User: The target is a CHAP domain-containing protein from Gemella morbillorum, possibly just one domain of it: MATNSWVDNGRYYVGPSGAWEQSIGKSATGRASLDSVLNIARNYLGVQSGSEEHKKIVDAYNSVNPKPVGYTAKYSDDWCDIFVTTVFQQAGLSHLIGRECGVQRHIGILEQKGIWKGKTQPKVGDIVTFDWDGGGWADHIGIVESVNNGVITTIEGNSAQYAGDTAPTKVNRKTYNWDSRYIKGYARPMY

The starting design is a 63-residue minibinder: QRRFSAKNPADVQAVFAAAFRRSGGRFNGRSKRYDKMIYAVLNRRATAEEVDRLVNEIVEELQ

Predicted complex (target, then binder):
């Protein structure tokens, strides 16, 4: 029996032991995997920094070893990449993007995987990265939920609803022109 | 002689993890200043000795 492979036209995954693992609603196009990521991210909308739900996201991130850079994330940490990493983890798709809690280090992984596209027209399910001050260092990350006429919607952890907002940061849905000056670039997971 | 590269995520991981361990948790890999210092050295294909000196420098500064 084949191991670590997809069989039956992508309906089943055969794991390291030769046992198969049922893919949840997946097709050969990977649409079910994309939908799973987006649905998990959507279910977190509104979760605030400091809430029990936020702490569960951090705990889920910390439950997988090895931890990126040997670091156990704290509840007080900025958690935008912890959120993105955890969404893919909960979808069973960590292998598509790797695991990180630091955005600039995560981009390095995305580049090594060959899925970094830079600042080009995005697609639904892309990872979007931001560089707020334009210094060349990415400091925020999210998931592209939709693309319509050059306008994207995103789902982002640790996000302020608008500039100067004093409310606790949260999982937010936001909109941007795809080529906003604040966007560093996109990566495209191979769903 | 081993050289570290910013293009190799395993090398980046190793250097950041060393800074975390040696600093007793004061370095957390989320400071833009220290992140840039690490990447500058790795972009020049640093030797293990150069990496070690950088990590010690970061740890001393954080004391």
């Amino acid at each position: 029996m084949a191991t670590n492979s997809w069989v039956d036209n992508g309906r089943y995954y055969v794991g390291p032991s030769g046992a198969w693992e049922q893919s949840i609603g997946k097709s050969a196009t990977g649409r079910a995997s994309l939908d799973s990521v987006l649905n998990i991210a959507r279910n977190y909308l509104g979760v605030q920094s400091g809430s029990e739900e936020h702490k569960k996201i951090v705990d889920a991130y910390n439950s997988v070893n090895p931890k990126p850079v040997g670091y156990t994330a704290k509840y007080s940490d900025d958690w935008c990449d912890i959120f993105v990493t955890t969404v893919f983890q909960q979808a069973g798709l960590s292998h598509l993007i790797g695991r990180e809690c630091g955005v600039q280090r995560h981009i390095g992984i995305l580049e090594q995987k060959g899925i970094w596209k830079g600042k080009t027209q995005p697609k639904v399910g892309d990872i979007v990265t931001f560089d707020w001050d334009g210094g060349g260092w990415a400091d925020h990350i999210g998931i592209v939920e939709s693309v319509n006429n050059g306008v994207i919607t995103t789902i982002e952890g640790n996000s302020a609803q608008y500039a100067g907002d004093t409310a606790p940061t949260k999982v937010n849905r936001k909109t941007y022109n795809w080529d906003s000056r604040y966007i560093k670039g996109y990566a495209r997971p191979m769903y | 002689q081993r050289r570290f590269s910013a293009k190799n995520p395993a090398d980046v991981q190793a250097v950041f993890a060393a800074a975390f361990r040696r600093s007793g948790g004061r370095f957390n890999g989320r400071s833009k200043r220290y992140d840039k210092m690490i990447y500058a050295v790795l972009n020049r294909r640093a030797t293990a000795e150069e990496v070690d000196r950088l990590v010690n420098e970061i740890v001393e500064e954080l004391q």

Where do they meet?

Expert: The binder's first helix lies against target Pro68 to Tyr71, Arg105, Ile109 and Gln112. The following loop reaches target Tyr71, Asp77, Asp78, Cys101 and Arg105, and the second helix meets target Asp133, Trp137 and Asp139. All structures and binding effects here are computed predictions, not measurements.

User: As a first step, assess whether mutating binder lysine 32 to phenylalanine damages binding.

Expert: It does; predicted binding suffers badly. Lys32, in the second helix, forms salt bridges with target Asp133 and Asp139 and rests against target Trp137. The variant cannot be placed reliably, but losing a positive charge beside two carboxylates is a likely cause. The parent, meaning the best design so far, remains the starting sequence.

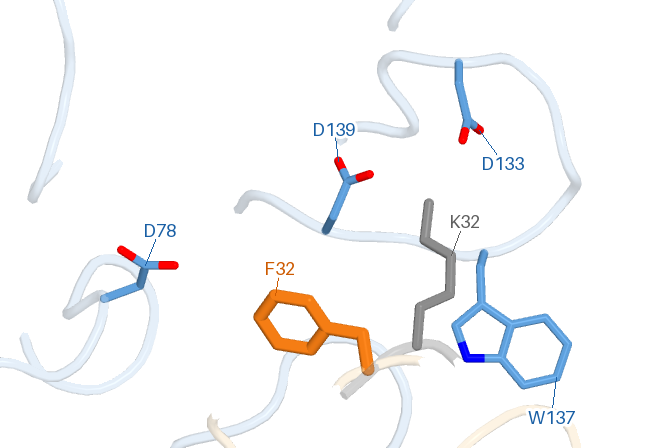
Lysine 32 to phenylalanine, overlaid on the parent's pose, with the old side chain gray, the new one orange, and target Asp78, Asp133, Trp137 and Asp139 blue. Here and below, any dashes link polar atoms that lie close in one sampled model; only those that persist from model to model count as bonds in the text.

User: I'm curious whether phenylalanine 16 to isoleucine leaves the target bound more firmly.

Expert: No, less firmly, by prediction. Phe16, in the first helix, lies against target Val69 and Arg105. The variant's pose is uncertain, though a smaller, branched side chain may fail to span those residues as the ring does. Phe16 stays.

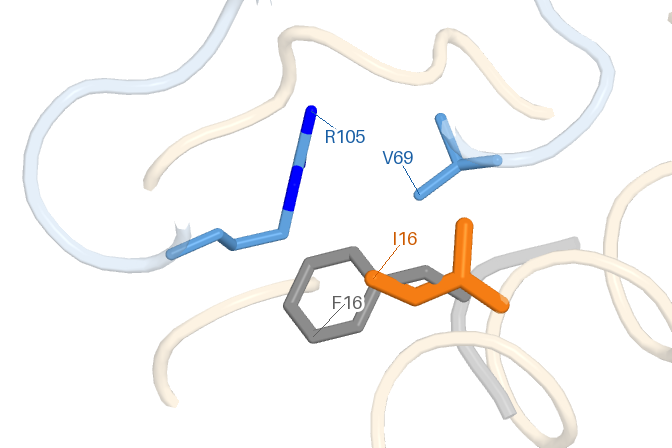
Phenylalanine 16 to isoleucine, with target Val69 and Arg105.

User: Is glycine 29 to proline better, worse or the same as the parent?

Expert: Better, in the model. Gly29, in the loop, hydrogen-bonds through its backbone to target Arg105. Proline keeps that bond and adds contact with target Val69 and Tyr71, and its ring may also steady the loop. Other contacts shift: binder Arg30 gains packing against target Tyr71 and Cys101, while binder Gln13 loses its hydrogen bond to target Val69. This variant becomes the parent.

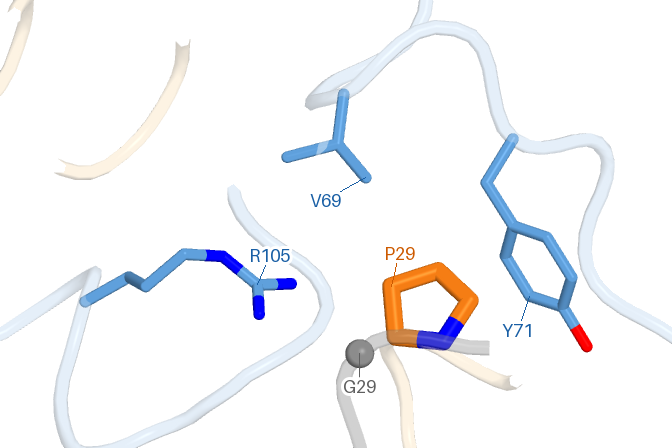
Glycine 29 to proline, with target Val69, Tyr71 and Arg105.

User: Verdict on phenylalanine 20 to tyrosine?

Expert: Beneficial, as predicted binding goes. In this parent, Phe20 in the first helix touches only target Tyr71, whereas tyrosine also reaches target Gly70. The ring may sit more snugly here, although no hydrogen bond appears for its hydroxyl. Tyr20 is carried forward.

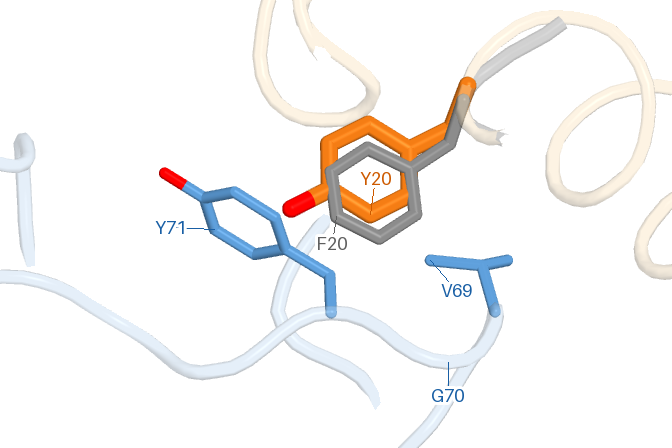
Phenylalanine 20 to tyrosine, with target Val69, Gly70 and Tyr71.

User: Assess whether proline 9 to asparagine damages binding.

Expert: It does; modelled binding falls sharply. Pro9 begins the first helix, nestled against target Gly108, Ile109 and Gln112. Asparagine retains packing only with target Ile109. Its backbone hydrogen-bonds to target Gln112, and binder Gln13 regains its bond to target Val69, but these apparently cannot replace the ring's nonpolar fit. Pro9 stays.

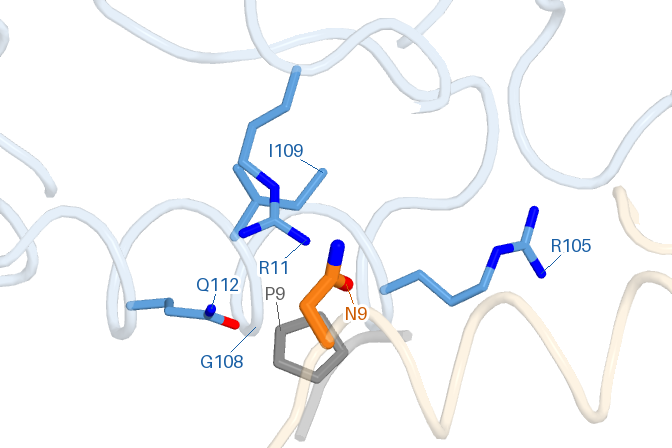
Proline 9 to asparagine, with target Gly108, Ile109 and Gln112.

User: Does alanine 17 to isoleucine hold the target more firmly than the parent does?

Expert: No, less firmly, the prediction says. Ala17, in the first helix, sits against target Val69. Isoleucine keeps that contact and adds target Tyr13, so touching more is not enough; its bulk may disturb how the helix sits. The parent is unchanged.

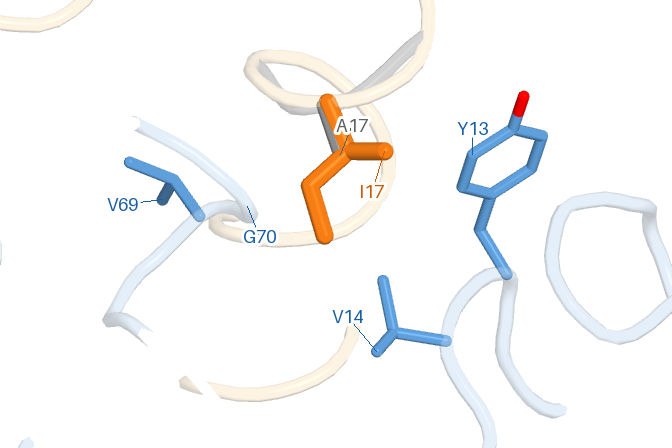
Alanine 17 to isoleucine, with the parent overlaid on the new pose beside target Tyr13, Val14, Val69 and Gly70.

User: Is arginine 30 to leucine better, worse or the same?

Expert: Far better, by prediction. Arg30, in the loop, contacts target Tyr71, Asp77, Asp78 and Cys101, with a salt bridge to Asp78 and a hydrogen bond to its backbone. Leucine gives up target Asp78 but keeps the other three, and binder Lys32 loses its bridge to target Asp133. A compact nonpolar side chain plausibly suits this spot because it costs less to strip of water than arginine. Leu30 joins the parent.

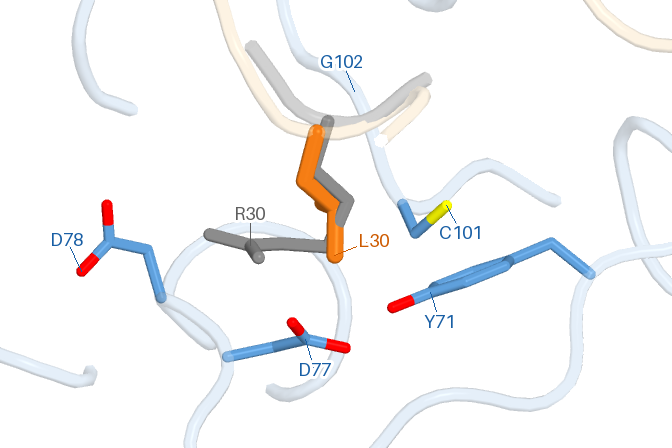
Arginine 30 to leucine, with target Tyr71, Asp77, Asp78 and Cys101.

User: Verdict on phenylalanine 16 to lysine?

Expert: Strongly detrimental, in the model. No dependable pose emerges, but replacing the ring that touches target Val69 and Arg105 would put a positive charge beside a nonpolar side chain and another positive charge. That probably makes a poor match, and Phe16 stays.

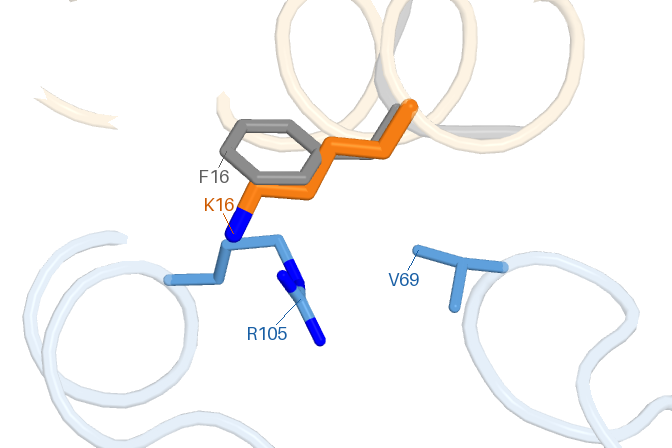
Phenylalanine 16 to lysine, overlaid on the parent's pose, with target Val69 and Arg105.

User: With Leu30 now in the binder, assess whether alanine 17 to isoleucine damages binding.

Expert: It does; predicted binding suffers again. Either residue touches target Val69, but with isoleucine, binder Leu30 loses contact with target Tyr71. The added bulk may nudge the binder out of position, and the mutation is dropped.

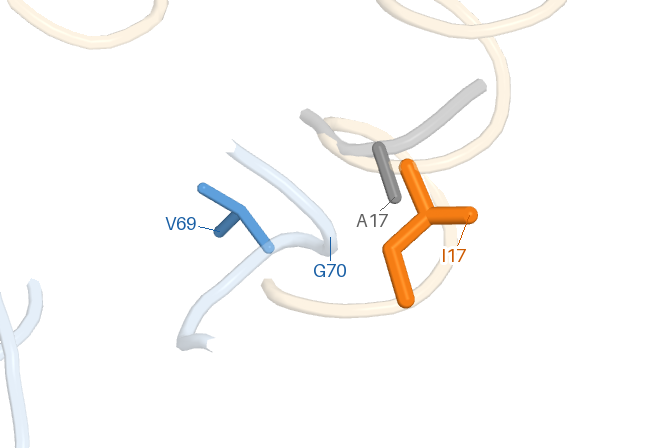
Alanine 17 to isoleucine, with target Val69 and Gly70.

User: I'm curious whether alanine 17 to tryptophan gives a firmer hold.

Expert: No, a weaker one is predicted. The large ring touches only target Val69, which alanine's methyl already reaches. Together with isoleucine, this suggests that the position favors a small residue. Ala17 stays.

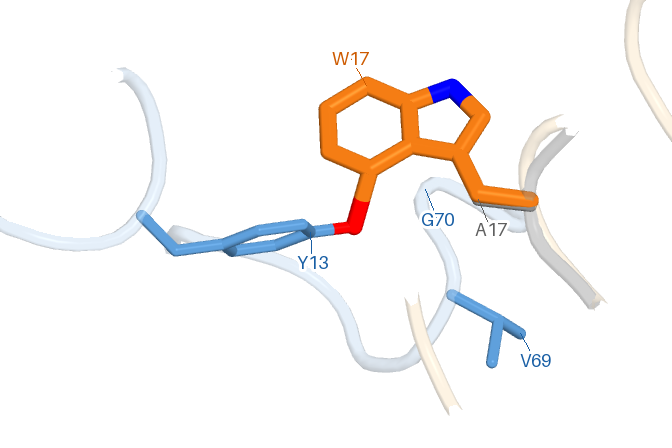
Alanine 17 to tryptophan, with the parent overlaid on the new pose beside target Tyr13, Val69 and Gly70.

User: Is asparagine 28 to glutamine better, worse or the same?

Expert: About the same, as computed. Asn28, in the loop, only grazes target Tyr71 and Asp77, and glutamine grazes just Tyr71. Lengthening an amide with so little contact seems to matter little. The parent keeps Asn28.

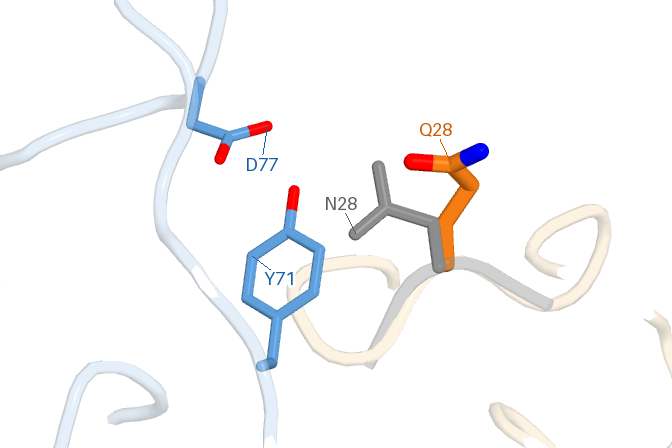
Asparagine 28 to glutamine, with target Tyr71 and Asp77.

User: Verdict on methionine 37 to glutamate?

Expert: Detrimental, by prediction. Neither residue at this second-helix position makes lasting contact with the target. Binder Tyr20 loses target Gly70, while binder Lys32 gains salt bridges to target Asp131 and Asp133 and a hydrogen bond to the backbone of target Trp137. These contacts don't explain the decline. Met37 stays.

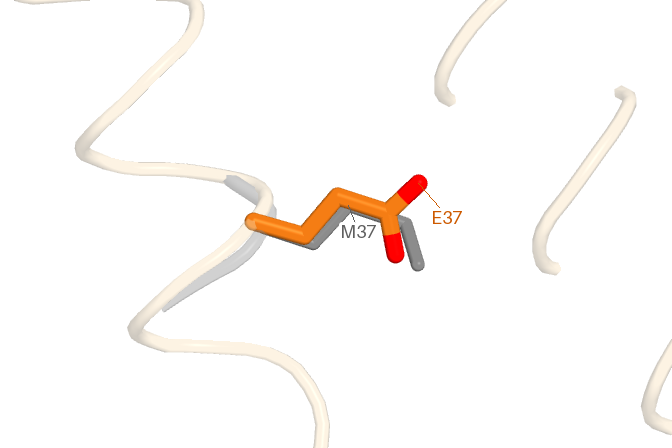
Methionine 37 to glutamate, with the parent overlaid on the new pose and no target residue near enough to draw.

User: For the next step, assess whether aspartate 35 to glycine damages binding.

Expert: It doesn't; predicted binding improves. Asp35, in the second helix, brushes target Gln104 and Trp137, and glycine brushes only Trp137. Elsewhere, binder Lys32 regains target Asp133 and Trp137, and binder Asn28 hydrogen-bonds to target Asp77, though binder Leu30 loses target Tyr71. Removing a nearby negative charge may free the lysine to engage the target. Gly35 is carried forward.

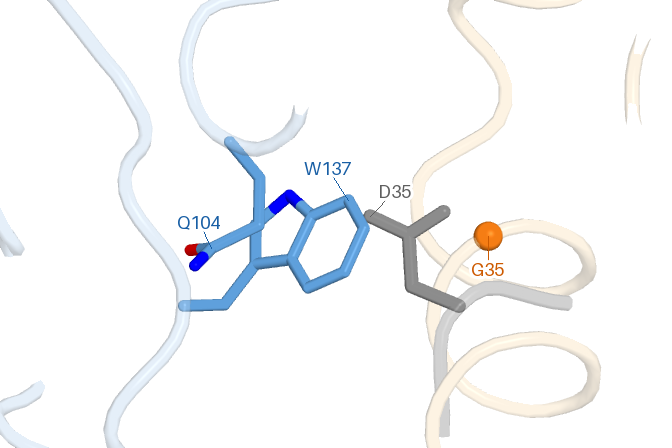
Aspartate 35 to glycine, with target Gln104 and Trp137.

User: Does asparagine 8 to methionine leave the target bound more firmly?

Expert: No, about as firmly, in the model. In the loop before the first helix, both residues merely skim target Gln112, so methionine probably finds little to bury itself against. Asn8 stays.

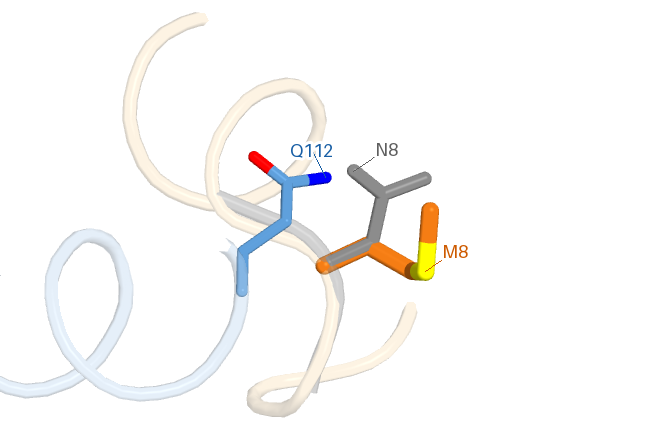
Asparagine 8 to methionine, with target Gln112.

User: Is tyrosine 20 to phenylalanine better, worse or the same?

Expert: About the same, by prediction. Both rings now touch target Gly70 and Tyr71. Tyrosine's earlier advantage therefore seems to depend on the surrounding sequence, with the hydroxyl dispensable here. The parent keeps Tyr20.

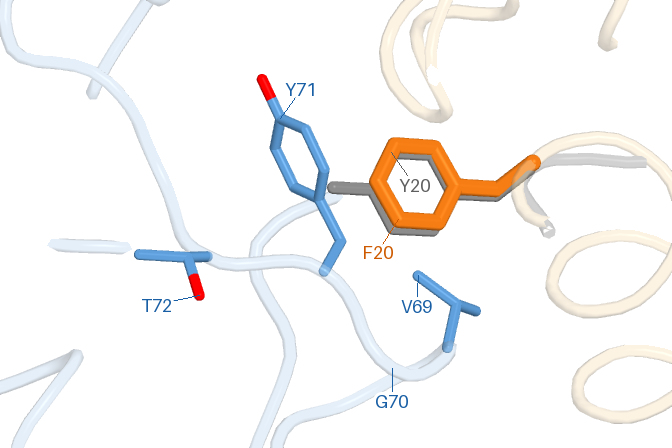
Tyrosine 20 to phenylalanine, with target Val69, Gly70, Tyr71 and Thr72.

User: Which design comes out best overall?

Expert: The one combining glycine 29 to proline, phenylalanine 20 to tyrosine, arginine 30 to leucine and aspartate 35 to glycine. It is predicted to bind far better than the start, with a confidently modelled interface.

Its sequence is: QRRFSAKNPADVQAVFAAAYRRSGGRFNPLSKRYGKMIYAVLNRRATAEEVDRLVNEIVEELQ

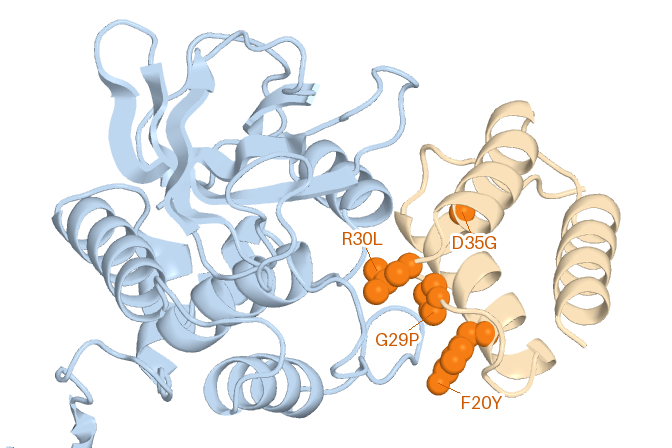
The whole final complex, with the target pale blue, the binder pale orange and the side chains that differ from the start as orange spheres.

User: What does this target want from a binder?

Expert: Along the binder's first helix, the predictions favor Pro9 against target Gly108, Ile109 and Gln112, the ring of Phe16 against target Val69 and Arg105, a small Ala17 beside target Val69, and tyrosine or phenylalanine at 20 over target Gly70 and Tyr71. In the loop, they favor Pro29 against target Val69 and Tyr71, and nonpolar Leu30 beside target Asp77 and Cys101. In the second helix, they favor positive Lys32 pairing with target Asp133 and Asp139, and glycine over aspartate at 35. Binder Val12, Gln13, Lys36 and Tyr39 also line the interface, but no step tests them.

The predictions argue against isoleucine or lysine at binder position 16, bulk at 17, asparagine at 9, phenylalanine at 32 and glutamate at 37. Overall, they favor side chains that fit their patch of the target over ones that simply add contacts.